Student: What is the target, and where does the binder sit?

Tutor: It is a phage gp6-like head-tail connector protein from Sporolactobacillus. The binder, a nanobody, covers a mostly helical site that mixes hydrophobic side chains with two arginines. All structures and outcomes here are computed, and none has been measured.

Student: The target sequence is: MPLTVDTLKSQLRIDSTDDDAFISELLAEAQDYIIHSVDSTQDISVYETHLMFDRACALLVGHWYFNRQQSYTASRMLPLDIPFGVTEIISMLRGIMIITPDPTTTSTGGGF

The starting nanobody, numbered sequentially along its chain, is: QVQLVESGGGLVQPGGSLRLSCAASGSISSNVEYGWYRQAPGKQRELVAHIFPSGGTLYADSVKGRFTISRDNAKNTVYLQMNSLKPEDTAVYYCNEDDADDFVYDLLKGGGGASWGQGTQVTVSS

Predicted structure:
């Protein structure tokens, strides 16, 4: 289920459309950050099948959005200050997303 | 209208184990998540572990590998297995219930949903 600006705004309790373009930009940056932290060789469509990916992105966007005042002189808050839960989700996704050869997974019907 | 009751706290030596329980009753939503929080003297309450409806879990770095959260949906009970306890784990431990749709917002605003238990004391001391 792909995360949209409207879904993000709902989760973050943002009622205005004034910041839609900014939120859209933050979402793209959050997705890129998570994907490159986990496994940049996997397509985003794989990540979008996992609720944990969406939650990590929402946490990052919310953190950057609500703290934008504190970092306006830097023009954009980069992920030097990662909110609680994001690092744990990255670690969990690495365990799920890493496609390593499993001696039992070459079969499509056997279930080894 | 959810009521949460923690139990299982106590005094334990460093390296010991405790299992906390949180029994939920009352008007329980079908889309709820649970978390364990702790508050040491003079510190703010912090999230220790969280469990999603799907069974996925999150842990604070300070407890990762030592604590395990689990839930028994038939009993509406959440557990926290605490192994290899350290003096810095000494705190009052609170169970928290949150709607899955509110988790991100609540966490960003300081953690936790509206429904809290009364807490159970864990003391790790030689």
């Amino acid at each position: 289920m792909p995360l949209t600006v409207d879904t993000l705004k709902s989760q973050l309790r943002i009622d205005s459309t004034d910041d839609d373009a900014f939120i859209s930009e933050l979402l793209a940056e959050a997705q890129d950050y998570i994907i490159h932290s986990v496994d940049s060789t996997q397509d985003i469509s794989v990540y979008e099948t996992h609720l944990m990916f969406d939650r990590a992105c929402a946490l990052l966007v919310g953190h950057w959005y609500f703290n934008r005042q504190q970092s306006y002189t830097a023009s954009r808050m980069l992920p030097l200050d990662i909110p609680f839960g994001v690092t744990e989700i990255i670690s969990m996704l690495r365990g799920i997303m890493i496609i390593t050869p499993d001696p039992t997974t070459t079969s499509t019907g056997g279930g080894f | 209208q959810v009521q949460l009751v923690e139990s299982g706290g106590g005094l334990v030596q460093p390296g010991g184990s405790l299992r906390l329980s949180c029994a939920a009753s009352g008007s329980i939503s079908s889309n709820v998540e649970y978390g364990w929080y702790r508050q040491a003297p003079g510190k703010q309450r912090e999230l220790v572990a969280h469990i999603f409806p799907s069974g996925g879990t999150l842990y604070a770095d300070s407890v990762k590998g030592r604590f395990t959260i689990s839930r028994d949906n038939a009993k509406n009970t959440v557990y926290l297995q605490m192994n290899s306890l350290k003096p810095e784990d000494t705190a009052v431990y609170y169970c928290n219930e949150d709607d899955a749709d509110d988790f991100v917002y609540d966490l960003l605003k300081g953690g936790g949903g509206a429904s809290w238990g009364q807490g159970t004391q864990v003391t790790v001391s030689s």

Does the first step, L107→V/L108→P in CDR3, strengthen binding?

Tutor: No, predicted binding weakens sharply. Binder L107 rests against target L59 and F84, and L108 against target L59, G62 and H63. The variant has no reliable pose. Valine's shorter reach or proline's backbone constraint could be responsible.

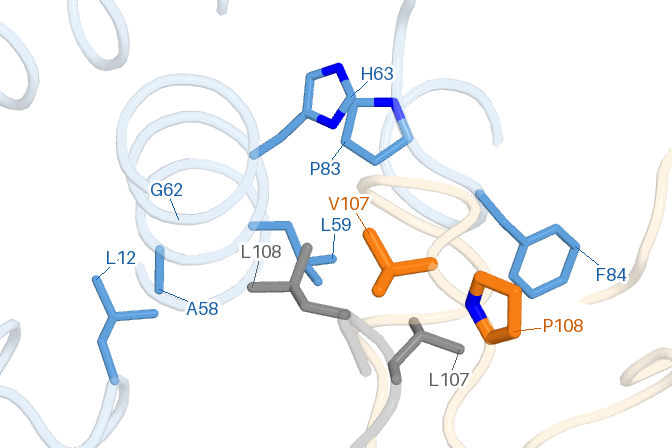
L107→V/L108→P is overlaid on the earlier pose near target L59, H63 and F84, with old side chains gray, new ones orange and target residues blue. These views use one predicted model apiece and draw its polar contacts as dashes; the description keeps to bonds found in a majority of the models.

Student: Would K109→F make the binder better?

Tutor: Probably not; predicted binding looks about the same. This CDR3 lysine has no stable partner, whereas phenylalanine reaches target F66. Contacts also appear elsewhere, yet bring no net benefit, so lysine stays.

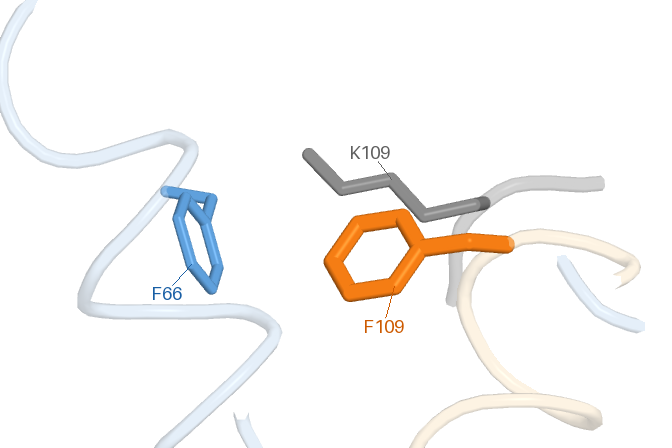
K109→F is shown beside target F66.

Student: Is V104→F an improvement or a regression?

Tutor: A large predicted regression. In CDR3, valine nestles against target A58 and L59. With phenylalanine the binder cannot be placed confidently, suggesting too little room for a ring.

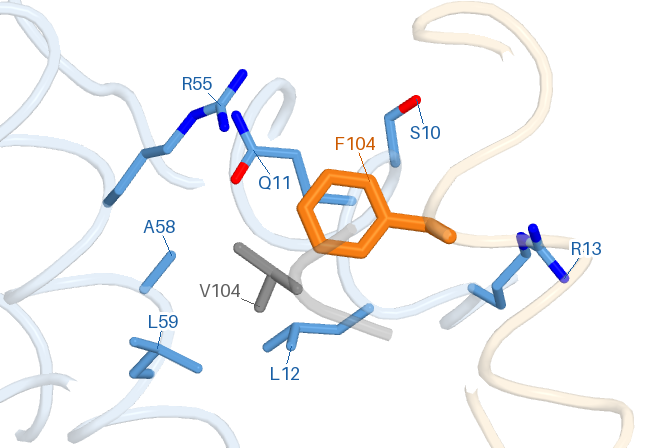
V104→F is overlaid on the earlier pose near target A58 and L59.

Student: Does D102→Y bring stronger binding?

Tutor: No, binding is predicted to weaken. This CDR3 aspartate forms a salt bridge with target R13. Neutral tyrosine cannot reproduce that charge pairing, which may explain the variant's uncertain pose.

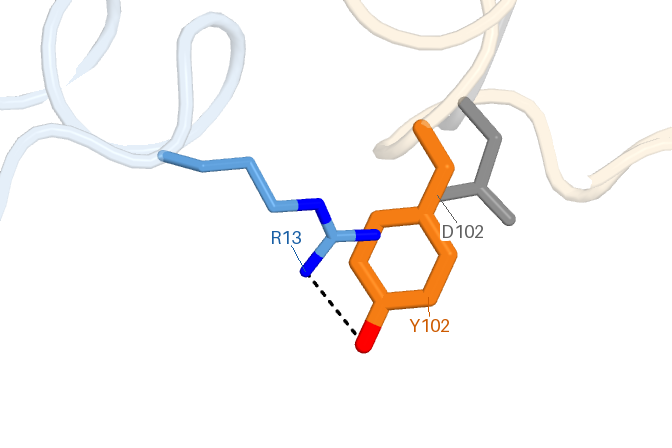
D102→Y is shown beside target R13.

Student: Would F52→S/L58→F/Y59→F in CDR2 help?

Tutor: Probably not; the prediction is worse. Binder F52 lies against target M52 and R55, L58 meets target I89 and M92, and Y59 grazes target E88. No dependable pose remains. Losing the ring at 52 may matter, but the replacements aren't separated.

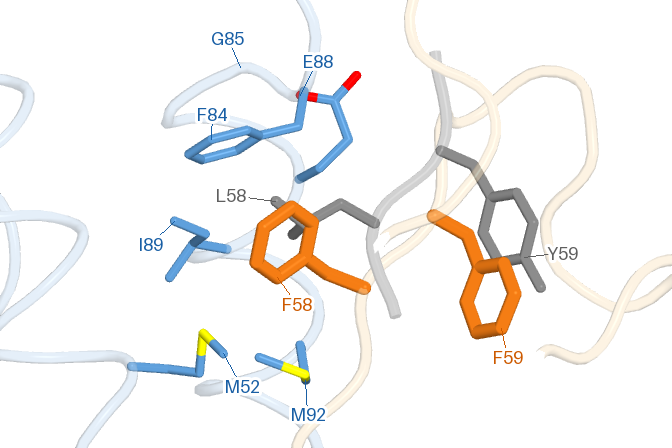
L58→F/Y59→F is shown near target E88, I89 and M92.

Student: Is L107→M a gain or a loss for binding?

Tutor: A predicted gain, making this the best design so far. Methionine touches target L59 and F84 just as leucine does, so the contacts don't explain it. Perhaps the flexible, unbranched chain fits more comfortably.

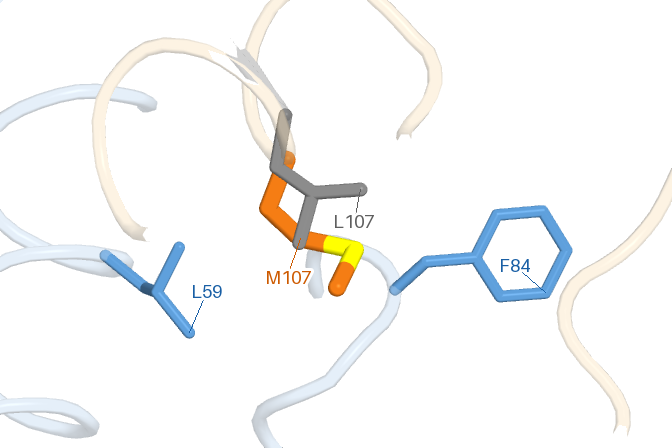
L107→M is shown with target L59 and F84.

Student: With M107 carried forward, does E33→G strengthen binding?

Tutor: No, computed binding falls steeply. This CDR1 glutamate makes a salt bridge with target R55. Glycine removes the charge and may loosen the backbone, and no convincing pose emerges.

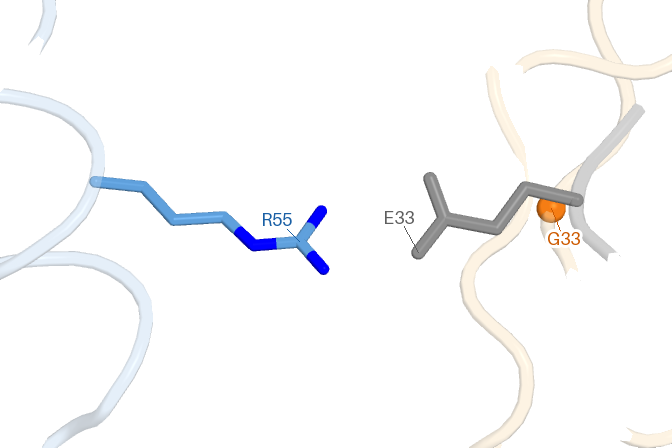
E33→G is overlaid on the earlier pose beside target R55.

Student: Would F52→W improve the binder?

Tutor: Probably not; it looks unchanged in the predictions, so phenylalanine stays. Tryptophan keeps the contact with target M52 but loses that with R55. A larger aromatic ring seems tolerable here.

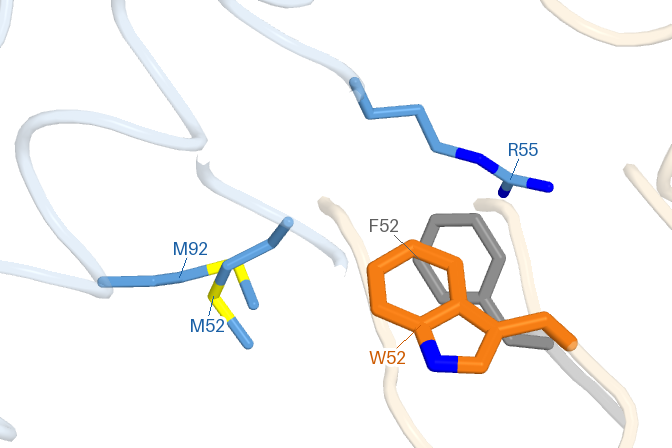
F52→W is shown near target M52, R55 and M92.

Student: Is L58→R an improvement or a regression over the best design so far?

Tutor: A predicted regression. In that design, the leucine sits against target M52, E88 and I89. Arginine leaves the pose unresolved. Despite the nearby glutamate, a long, charged chain probably suits this largely hydrophobic patch poorly.

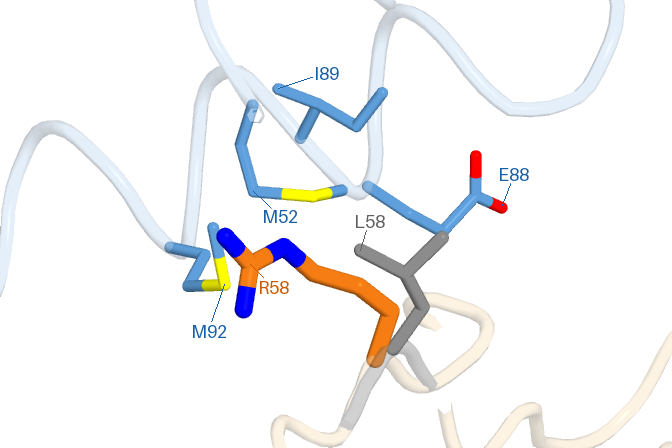
L58→R is overlaid on the earlier pose near target M52, E88 and I89.

Student: Does A100→I tighten binding?

Tutor: No, binding is expected to be much weaker. This CDR3 alanine only brushes target R55, yet with isoleucine there is no trustworthy pose. A light contact need not mean spare room, and the branched chain may crowd the loop or the arginine.

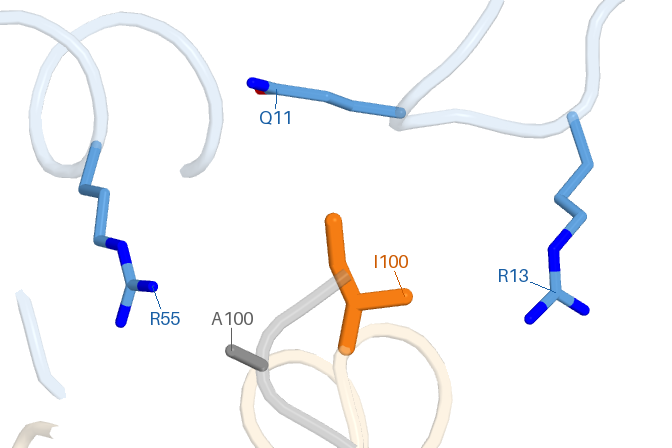
A100→I is overlaid on the earlier pose near target Q11, R13 and R55.

Student: Would G56→D/T57→A make the binder better?

Tutor: Probably, yes; predicted binding improves, and both CDR2 replacements are kept. Position 56 has no lasting target contact before or after, and 57 loses a faint one with target M92. Framework L47 gains contact with target E88. The effect may be indirect, and neither replacement can be credited alone.

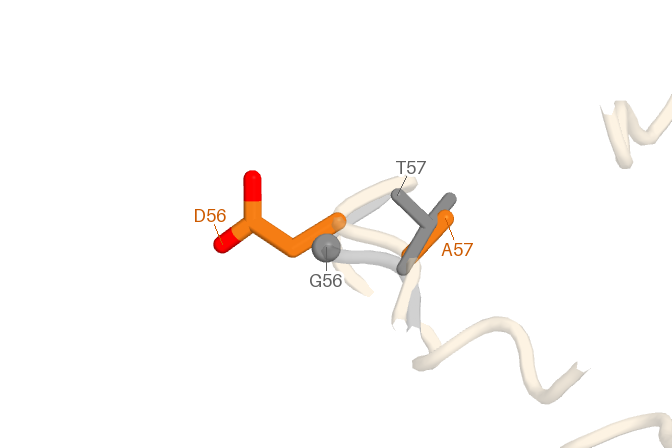
G56→D/T57→A is shown with the old binder overlaid on the new pose and no target residue close enough to draw.

Student: Is P53→I an advance or a setback?

Tutor: A predicted advance, and it carries forward. The CDR2 proline has no regular partner, while isoleucine just reaches target L51. Elsewhere, binder A100 gains a backbone hydrogen bond to target R55, and binder L47 loses its contact with E88. Removing proline may let the loop settle better.

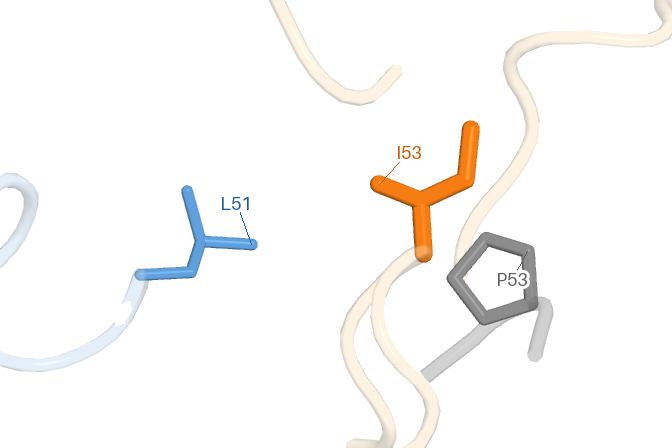
P53→I is shown beside target L51.

Student: Does I28→T/S54→N/Y59→L bring stronger binding than the best design so far?

Tutor: Yes, modelled binding strengthens, and all three are kept. Position 28 in CDR1 has no steady contact either way. In CDR2, asparagine meets target L51 as serine does, while position 59 goes from packing against target M92 to skimming E88 and M92. These contacts don't account for the gain.

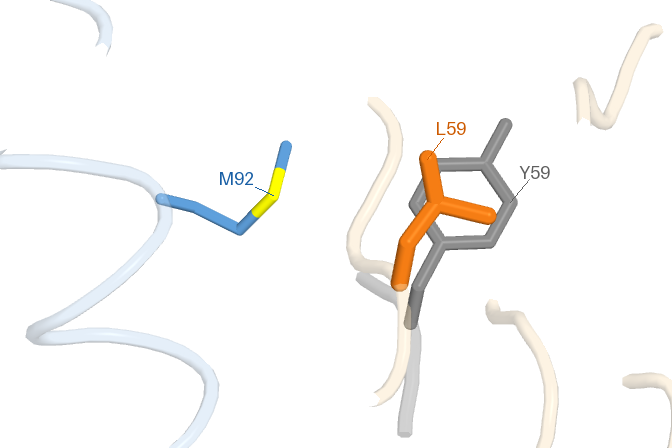
Binder Y59→L is shown beside target M92.

Student: Would N54→L/Y105→E help?

Tutor: Probably not; the prediction is far worse. Position 54 loses its contact with target L51. In CDR3, tyrosine's packing against target L12 and R13 gives way to a salt bridge with R13. The new charge pair apparently cannot offset the losses, though either replacement could be responsible.

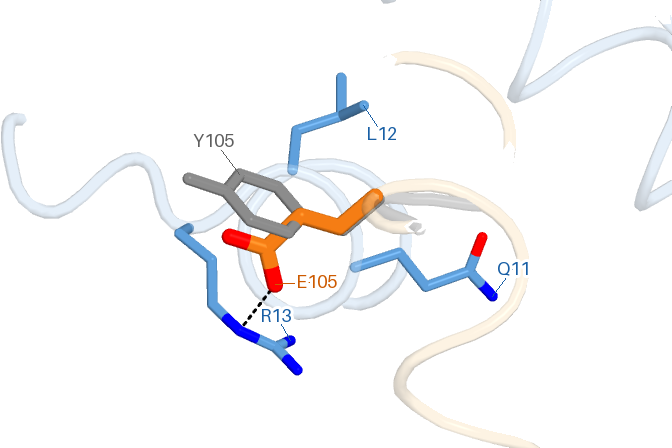
Y105→E is shown near target Q11, L12 and R13.

Student: Is F52→Y/N54→Y/L108→I an improvement or a regression?

Tutor: A large computed regression. Binder position 52 keeps target R55 but loses L51 and M52, while 54 still meets L51. Position 108 keeps target G62 but trades L59 and H63 for F66. Disturbed packing at either end of the site is a plausible cause.

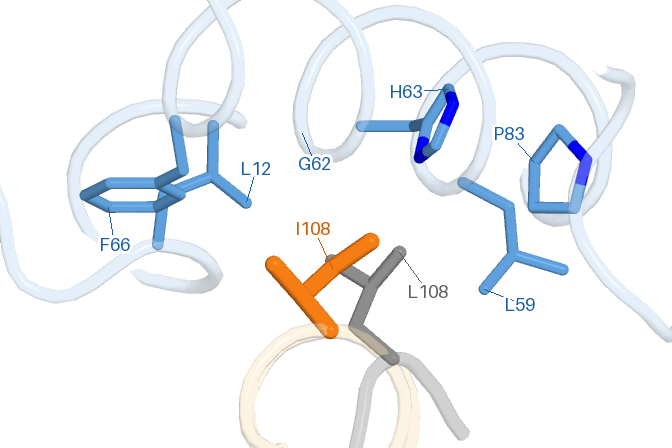
L108→I is shown near target L59, G62, H63 and F66.

Student: Does F103→D strengthen binding?

Tutor: No, predicted binding weakens greatly. This CDR3 ring lies against target R55. Aspartate makes a salt bridge there instead, and binder Y105 and L108 gain contact with target F66. Arginine also offers a flat group and a hydrocarbon stem for packing, and with binder E33 already supplying a charge, the ring may be worth more.

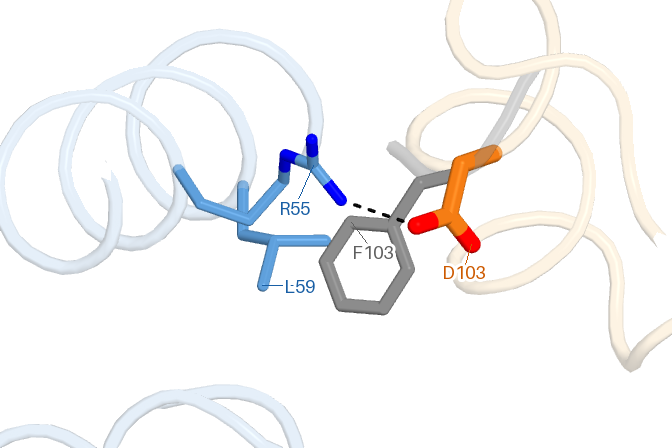
F103→D is shown with target R55 and L59.

Student: Would F52→K make the binder better?

Tutor: Probably not; it looks far worse in the predictions. Phenylalanine covers target L51, M52 and R55, whereas lysine merely grazes L51. Binder N54 loses L51 too, although framework Y37 gains target F84. Lost packing and a positive charge near R55 are likely causes.

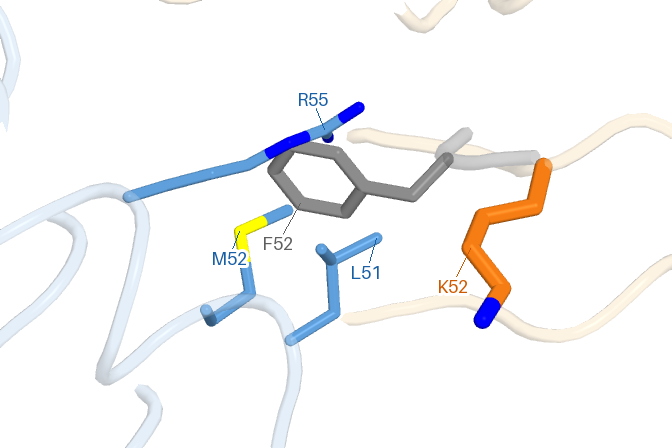
F52→K is shown near target L51, M52 and R55.

Student: Which design is best overall?

Tutor: The one carrying I28→T/P53→I/S54→N/G56→D/T57→A/Y59→L/L107→M, which is predicted to bind far better than the start, with a confidently modelled interface. Its sequence is: QVQLVESGGGLVQPGGSLRLSCAASGSTSSNVEYGWYRQAPGKQRELVAHIFINGDALLADSVKGRFTISRDNAKNTVYLQMNSLKPEDTAVYYCNEDDADDFVYDMLKGGGGASWGQGTQVTVSS

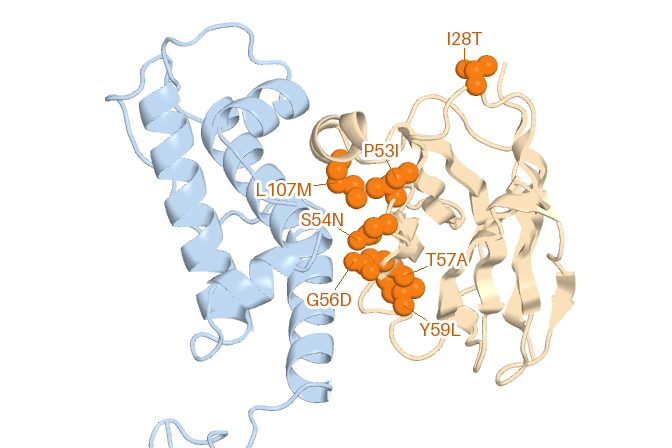
The final complex is shown with the target pale blue, the binder pale orange and side chains that differ from the start as orange spheres.

Student: So what does this target want from a binder?

Tutor: The predictions favor both an acid and a ring at each target arginine: binder E33 and F103 at R55, and binder D102 and Y105 at R13, though Y105 is never replaced alone.

They also favor closely fitted hydrophobic side chains. In CDR3, that means compact V104 against target A58 and L59, methionine at 107 against target L59 and F84, and probably leucine at 108 against target L59, G62 and H63. In CDR2, it means phenylalanine or tryptophan at 52 against target M52, and leucine at 58 against target E88 and I89. From the framework, L47 meets target F84, and K64 hydrogen-bonds to target S91, though neither is varied.

Most favorable steps involve CDR2 positions at the edge of the interface and leave the central contacts intact. The predictions argue against adding bulk at binder positions 100 or 104, removing the acids at 33 or 102, and putting charged residues in place of the hydrophobic ones at 52, 58 or 103, even when a new salt bridge forms.